# Minibinder contacts on a Paraprevotella DUF306 protein

This site on the DUF306 domain-containing protein from Paraprevotella posed a mixed chemical problem. Nonpolar and charged side chains lay close together along a helix, beside polar loops and strands bearing aromatic rings. A binder had to cover greasy surface without leaving buried polar groups unpaired.

Target sequence: MMKRACLMAALMAATAFITIGCQNDTESRIAGIYEHPALPGQTFEFHADHTFMNTTGAGTMDCIIKHPGTWKVDGDSLIIANDIQNTTYEFGDSITEENKTLVKELFERMAQKRPERTAFKIIDVDEKMLSLEKNGQITTYVRTDSLNR

Starting minibinder, 75 residues: MKKLSKEEAKEKIKEIKKKLPASIKEYRKIFDPFRLQFSNVSKEEYRQSFKEDLPILKKMAKNDEKEVEERLKLN

This is the structural model for those sequences.
């Protein structure tokens, strides 16, 4: 009778420990900087402190847009909480002040359509790549962390 | 001080006219459905957003052309 209660407690503790360990291992493997395979200047940064940055290059507008947030792994899902209100803009030297205002207006209208939370299914991750699925389509992002190369 | 010759102005206008189609193409790529910004946006909502945003892209080009014309008039 008492041995069964001890075994059940040990099993529950072991199960919870294994689940926590698997999530931490997956997050450690994902952490890094990745580039979109078809969209130059489009990057995802998944930081070890669980902050997130999505950088979008808009070269025809002489602008780089940065969308901050946070990220976590929950089971098979990579979950991003978008911090829409803290979007920043970096303009080059060739854009006029009047056109800077128009670019901000354009991307503020785009930001209104960005969800507060985005979920991807994690398909695969290794030293070179992160493959994510959303809406039935798989995108394989290329790891670009220069510190390990 | 920031004067332009006729030839310089023609070349800048040519560059601006090429830039507008490139900016439209770039705009469409930013709305890639695999990206965070519009994963829940329907195709019709995407098309409506483009119709509303296209005048902004065109105004940027017009502003650049207006600057070239003003610099030419300084002659």
């Amino acid at each position: 009778m008492m041995k069964r209660a001890c075994l059940m407690a040990a099993l529950m503790a072991a199960t919870a420990f294994i689940t926590i360990g698997c999530q931490n291992d997956t997050e450690s493997r994902i952490a890094g900087i990745y580039e979109h395979p078809a969209l130059p200047g489009q990057t995802f940064e998944f930081h070890a402190d669980h902050t997130f940055m999505n950088t979008t290059g808009a070269g025809t507008m002489d602008c780089i847009i940065k969308h901050p947030g946070t990220w976590k792994v929950d089971g098979d899902s990579l979950i991003i909480a978008n911090d829409i209100q803290n979007t920043t803009y970096e303009f080059g030297d060739s854009i006029t002040e009047e056109n800077k205002t128009l670019v901000k207006e354009l991307f503020e209208r785009m930001a209104q359509k960005r969800p507060e939370r985005t979920a991807f299914k994690i398909i695969d991750v290794d030293e070179k790549m992160l493959s994510l699925e959303k809406n039935g389509q798989i995108t394989t992002y290329v790891r670009t962390d220069s510190l390990n190369r | 001080m920031k004067k332009l010759s006729k030839e310089e102005a023609k070349e800048k206008i040519k560059e601006i006219k090429k830039k507008l189609p490139a900016s439209i193409k770039e705009y469409r790529k930013i709305f890639d459905p695999f990206r965070l910004q519009f994963s829940n946006v329907s195709k019709e909502e995407y098309r409506q957003s483009f119709k509303e945003d296209l005048p902004i892209l065109k105004k940027m080009a017009k502003n650049d052309e207006k600057e070239v014309e003003e610099r030419l008039k300084l002659n």

All structures and effects on binding described here were computed predictions, not measurements. Each design was made from the template, the best design up to that point, and compared with it. Changes always refer to the binder and were carried forward only where stated.

## The first helix

The first design examined was S23N+L36K. Binder Ser23 had rested on target Thr60, while Leu36 had no lasting partner. Predicted binding was enhanced, and this design became the template. Asn23 hydrogen-bonded to target Thr60 and reached Met61, and Lys36 made a backbone hydrogen bond with target Asn135. The added polar contacts may have secured the helix, though neither change was tested alone.

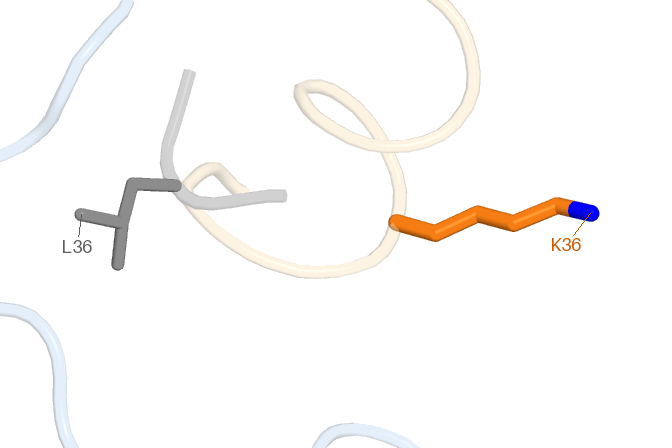
L36K with the old binder laid onto the new pose, old side chain gray and new orange; target residues, otherwise blue, are too distant to appear. Each close-up shows one of several predicted models, with close polar atoms joined by dashes; the discussion ignores those that don't recur across predictions.

In E26K+Y27P+D64S, binder Glu26 had hydrogen-bonded to the target's Gly59 and Thr60, Tyr27 had covered target Leu106 and Met110, and Asp64 had bonded to target Asn99. The changes made a far poorer predicted binder. Lys26 and Pro27 held no stable contacts, although Ser64 kept its bond. Lysine cannot accept hydrogen bonds from backbone amides, and proline probably disturbed the helix.

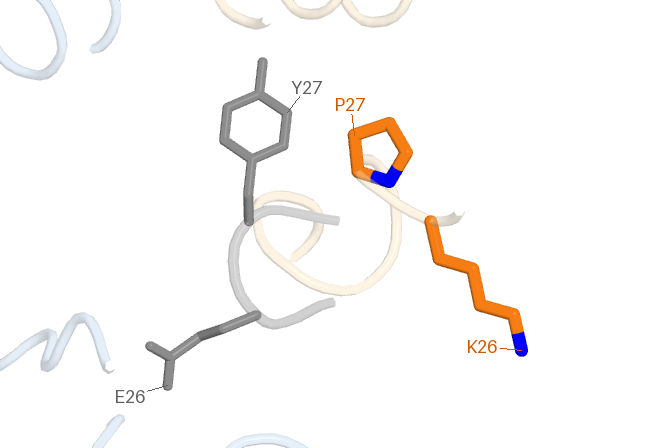
E26K+Y27P with the old binder laid onto the new pose and no target residue near enough to draw.

## The contact faces of both helices

Next came D53V+M60A+D64S. Binder Asp53 had paired with target Arg109, Met60 had nestled among target Met61, Asn99, Leu102 and Val103, and Asp64 had bonded to Asn99. Computed affinity was sharply lowered. The hydrogen bonds to Asn99 survived, but Val53 lost the salt bridge and Ala60 lost the methionine's packing. Either loss could have been responsible.

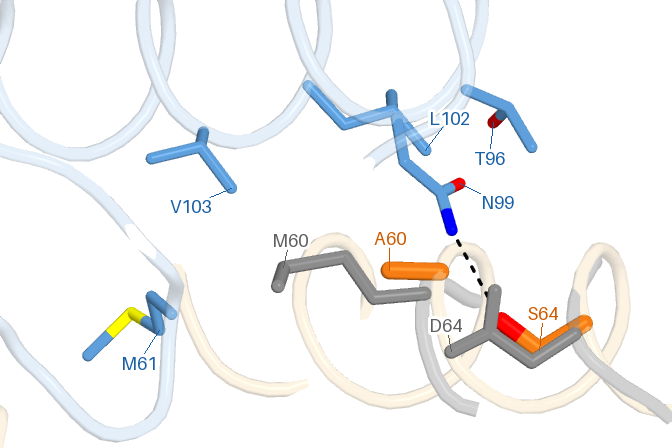
M60A+D64S beside target Met61, Asn99, Leu102 and Val103.

K29M+I30Y+M60R replaced binder Lys29, which lay on target Leu39, Ile30, which touched target Thr56, Ala58, Phe107 and Met110, and Met60 in its largely nonpolar niche. It was predicted to strongly disfavor complex formation. Met29 retained its contact, but Tyr30 only grazed Leu39. Arg60 found a salt bridge to target Asp62 while losing Leu102. The new charge pair apparently could not repay the lost packing.

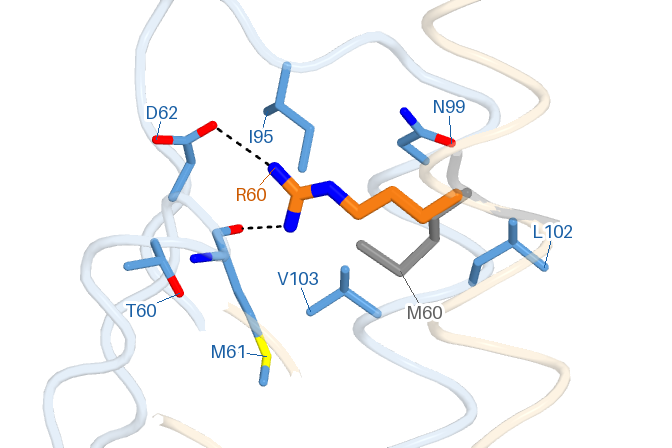
M60R among target Met61, Asp62, Asn99, Leu102 and Val103.

E26R+K59F altered binder Glu26, bonded to the target's Thr60 loop, and Lys59, which leaned on target Leu102. With these changes applied, modelled binding was greatly reduced. Phe59 kept the same partner, whereas Arg26 merely brushed Thr60. As with lysine, a cation at position 26 seemed unable to replace the carboxylate's hydrogen bonds.

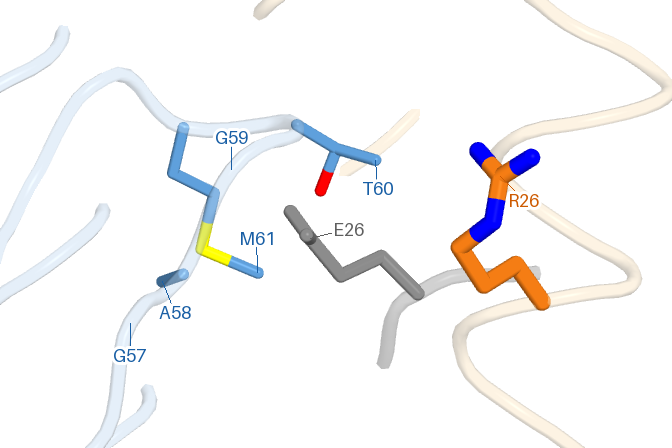
E26R beside target residues Gly57 through Met61.

Before F34H+D53L+N63D, binder Phe34 had lain against target Met110, Lys113 and Arg114, Asp53 had paired with target Arg109, and Asn63 had bonded to target Glu98 and Asn99. In this variant the predicted interaction was severely weakened. The binder could not be placed reliably, so no new contacts were available to explain the result.

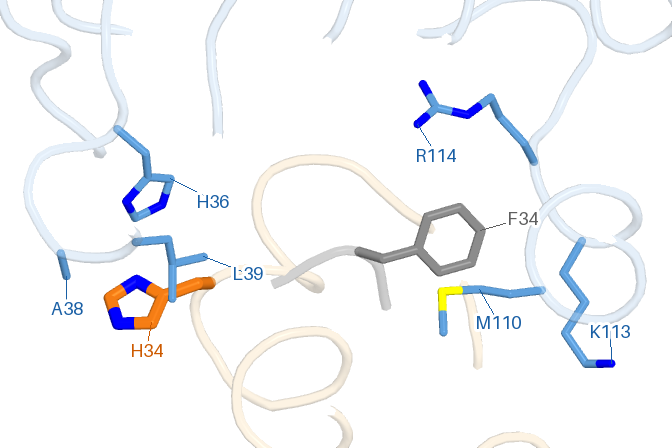
F34H laid onto the earlier design's pose, near target His36, Leu39, Met110, Lys113 and Arg114.

F34L+M60Q+D64E was examined next. Binder Phe34 had covered target Met110, Lys113 and Arg114, while Met60 and Asp64 both met target Asn99. Predicted binding was greatly diminished. Leu34 lost Lys113, Gln60 retained only Asn99, and Glu64 lost the hydrogen bond. Glutamine approaches methionine in length, so its polarity may have been the difficulty at position 60.

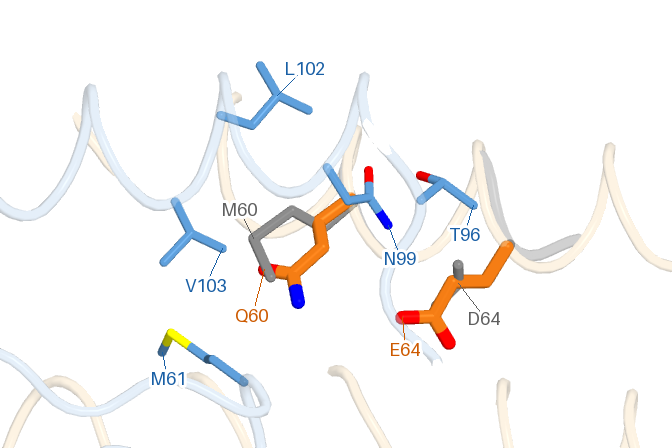
M60Q+D64E near target Met61, Thr96, Asn99, Leu102 and Val103.

## The connecting loop and its flanks

In F38V+V41I+S49R, binder Phe38 had touched target Phe44, Arg114 and Phe120, with a backbone hydrogen bond to Thr118. Binder Val41 had rested on target Lys113, and Ser49 had skimmed target Arg109 and Lys113. The changes gave a roughly equivalent predicted binder. Val38 kept only Arg114, and Ile41 stayed on Lys113. Arg49 bonded to the Arg109 backbone despite their like charges, and binder Glu45 paired with Lys113. These gains may have offset the loop's losses.

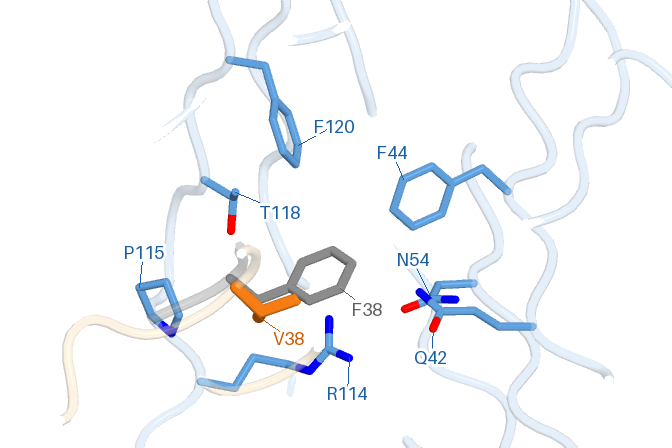
F38V with target Phe44, Arg114, Thr118 and Phe120.

F38I+L57W changed the same phenylalanine, on target Phe44, Arg114 and Phe120, along with binder Leu57, which lightly met target Met61 and Leu106. Computed affinity fell steeply. Ile38 lost Phe120, while Trp57 pressed against Met61 and Leu106. The contacts did not explain so large a drop, though the tolerance of valine at position 38 cast suspicion on the bulky tryptophan.

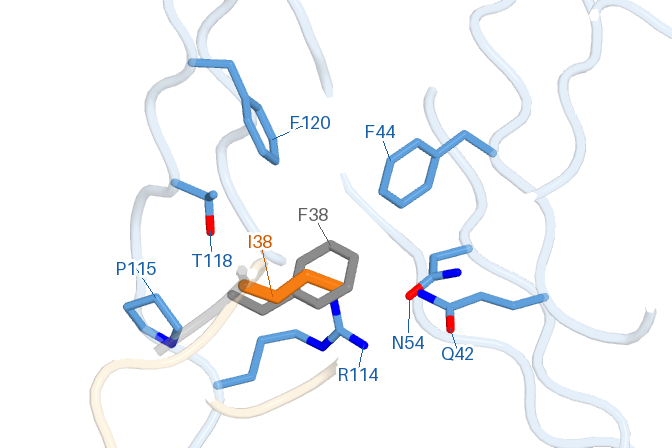
F38I with target Phe44, Asn54, Arg114 and Phe120.

For S39Q+E52D+D64H, binder Ser39 had grazed target Lys113 and Pro115, Glu52 had paired with target Arg109, and Asp64 had bonded to target Asn99. The combination was predicted to disfavor complex formation heavily. Gln39 and His64 bonded to the target backbone at Met110 and Ser94, respectively. Asp52 traded the salt bridge for a backbone hydrogen bond, perhaps for lack of reach, and binder Asn23 lost its bond to target Thr60. The new bonds seemed poor substitutes for the old.

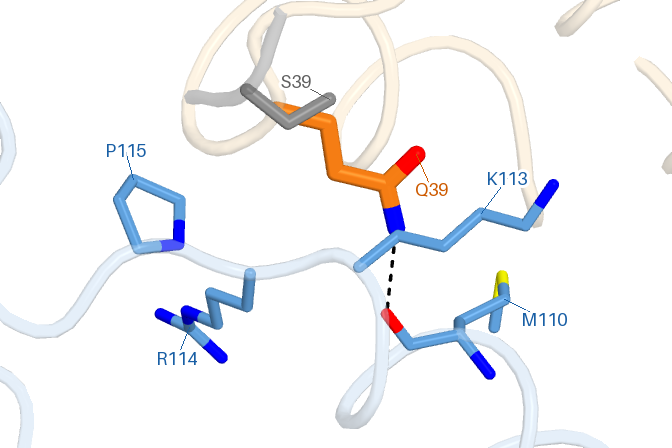
S39Q near target Met110, Lys113, Arg114 and Pro115.

P33A+Q37G+F38L replaced binder Pro33, on target Leu39, Gln37, bonded to target Thr139 and Tyr141, and Phe38, on target Phe44, Arg114 and Phe120. With it applied, expected binding was enhanced, and this design became the template. Leu38 settled among target Phe44, Phe52, Asn54, Ile80, Thr118 and Phe120. Ala33 met target His36, and Gly37 and Ser39 formed backbone hydrogen bonds with target Lys134. A more flexible backbone may have let leucine enter this largely nonpolar pocket, but the changes were not separated.

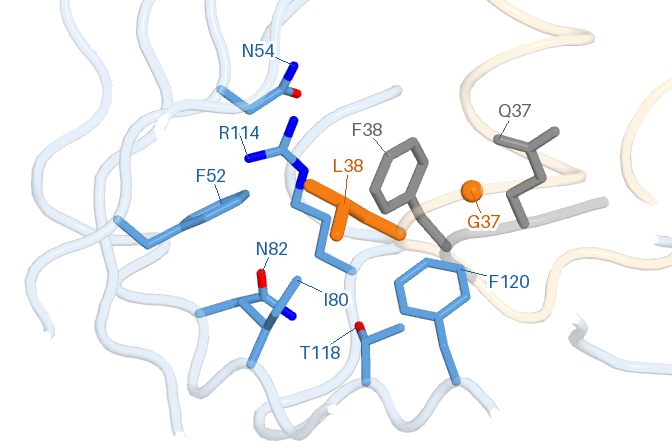
Q37G+F38L with target Phe52, Asn54, Ile80, Thr118 and Phe120.

Before I30R+E52M, binder Ile30 had sat among target Thr56, Ala58, Phe107 and Met110, and Glu52 had paired with target Arg109. In this variant the modelled interaction was weakened. Arg30 turned toward target Leu39 and Gly57, Met52 touched Arg109 without a charge pair, and binder Glu26 lost its bonds to the target backbone. Like tyrosine, arginine probably fitted the isoleucine's space badly.

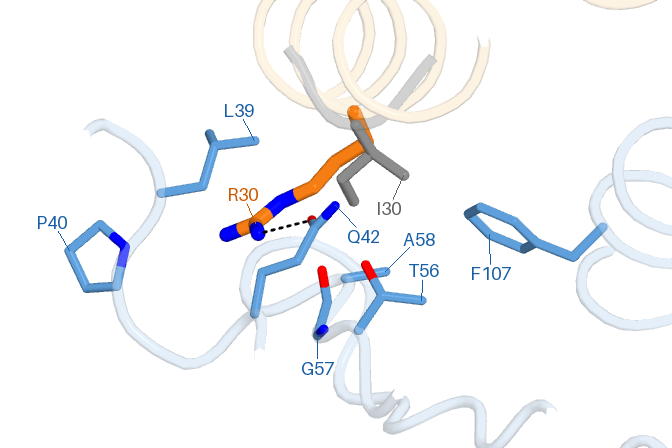
I30R near target Leu39, Thr56, Gly57, Ala58 and Phe107.

A22G+L38Y+L57M was then examined. Binder Ala22 had brushed target Thr60, Leu38 had filled the strand pocket, and Leu57 had lain on target Met61 and Leu106. Predicted binding was sharply diminished. Tyr38 hydrogen-bonded to target Asn54 but lost Ile80 and Phe120, Gly22 and Met57 made little or no contact, and the binder shifted. Tyrosine may have been too large, and glycine may have loosened the helix.

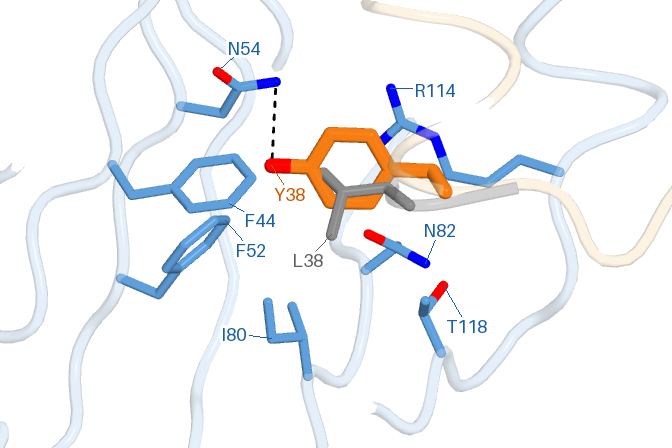
L38Y with target Phe44, Phe52, Asn54, Ile80 and Arg114.

In A33P+G37Q+L38N, binder Ala33 had touched target His36, Gly37 had bonded to target Lys134, and Leu38 had occupied the pocket. The changes made a poorer predicted binder. The restored Pro33 and Gln37 returned to target Leu39 and Tyr141, while Asn38 only skirted the pocket's edge. A small amide presumably gained little from entering nonpolar surroundings.

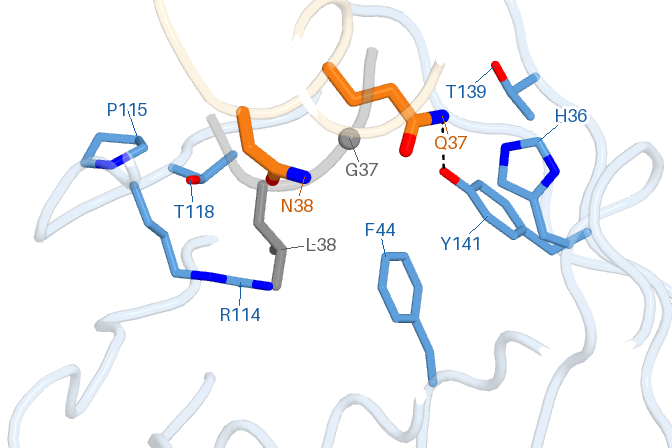
G37Q+L38N near target Phe44, Arg114, Thr118 and Tyr141.

## Helix positions around target Thr60 and Lys113

Next came E11L+K19R. Binder Glu11 had no regular target contact, and Lys19 had bonded to the backbone of target Thr60. Computed affinity was neither appreciably raised nor lowered. Leu11 stayed out of the interface and Arg19 only grazed Thr60, suggesting that this peripheral hydrogen bond contributed little.

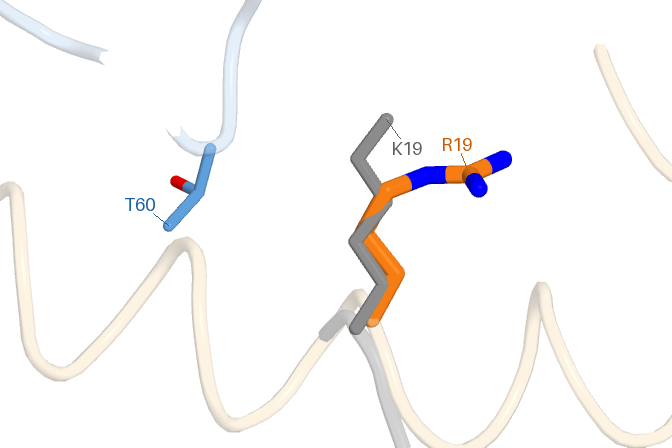
K19R beside target Thr60.

F31L+A33M replaced binder Phe31, against target Met110 and Lys113, and Ala33, against target His36. It was predicted to strongly disfavor complex formation. Leu31 kept only Met110, and Met33 added target Leu39. Nearby, binder Gly37 lost its bond to target Lys134, and Leu38 lost target Phe52 and Ile80. The altered helix packing may have drawn the loop partly out of the pocket.

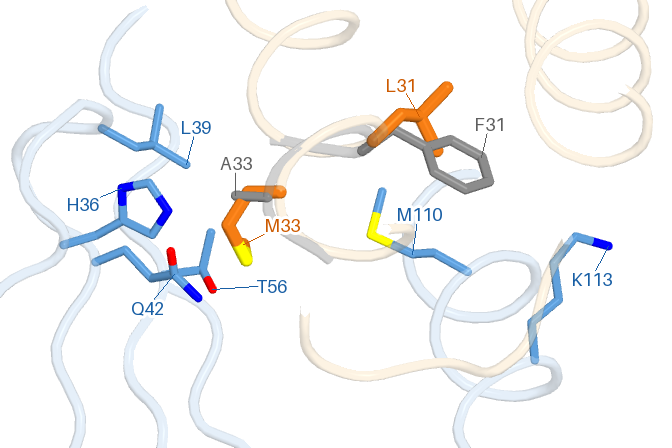
F31L+A33M with target His36, Leu39, Met110 and Lys113.

E26L+K29L+M60D removed binder Glu26 from the target's Thr60 loop, Lys29 from target Leu39, and Met60 from its niche by target Val103. With it applied, expected binding was greatly reduced. The binder moved, bringing Leu26 onto target Met61, Leu102 and Val103 and leaving Leu29 faintly touching Thr60. Asp60 ended up near target Glu98. Lost hydrogen bonds and repulsion between the acids probably both contributed.

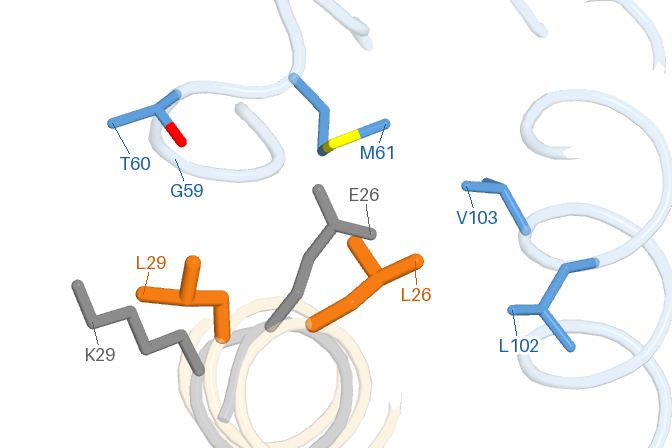
E26L+K29L with the old binder laid onto the new pose, near target Thr60, Met61, Leu102 and Val103.

Before A22G+S49D, binder Ala22 had skimmed target Thr60 and Ser49 had hydrogen-bonded to target Lys113. In this variant the predicted interaction was much weakened. Asp49 formed a salt bridge with Lys113, yet the binder shifted and its Lys19 and Asn23 lost their bonds to Thr60. Both designs containing Gly22 moved in this way, which suggested a less stable helix without proving it.

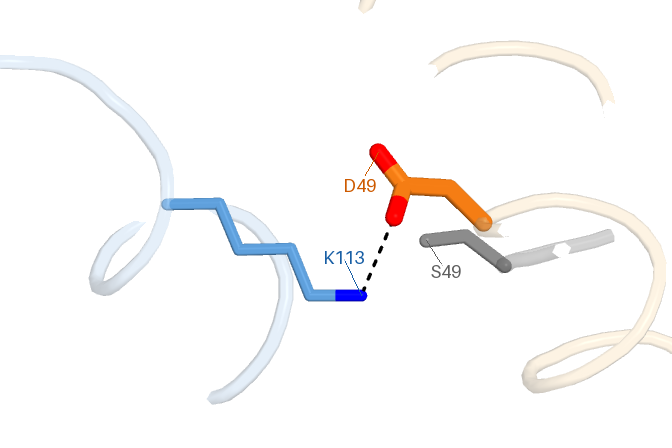
S49D beside target Lys113.

## The whole interface

The best design overall was S23N+P33A+L36K+Q37G+F38L. It was predicted to bind better than the starting design, and its interface was modelled with confidence.

Final sequence: MKKLSKEEAKEKIKEIKKKLPANIKEYRKIFDAFRKGLSNVSKEEYRQSFKEDLPILKKMAKNDEKEVEERLKLN

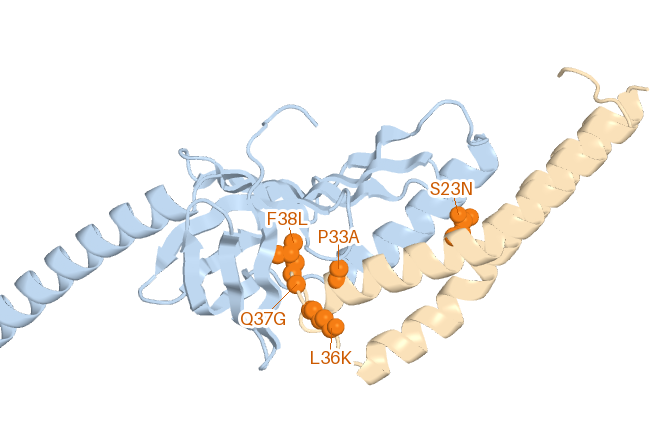
The final complex, target pale blue and binder pale orange, with side chains that differ from the start as orange spheres.

The predictions favored a binder with Leu38 in the target's strand pocket, accompanied by small residues at 33 and 37. On the first helix, they favored Glu26 and Asn23 as hydrogen-bonding partners for the target's Thr60 loop, with compact Ile30 and aromatic Tyr27, Phe31 and Phe34 around target Met110. On the second, they favored nonpolar Met60 against target Met61, Leu102 and Val103, and acidic Glu52 and Asp53 facing target Arg109.

Because the changes came in groups, these preferences remained inferences. The predictions argued against cations or leucine at binder position 26, bulky residues at 30, small or polar residues at 60, tyrosine or asparagine at 38, and glycine or proline in the middle of the first helix. A new salt bridge did not rescue designs that gave up established packing or the hydrogen bonds to target Thr60.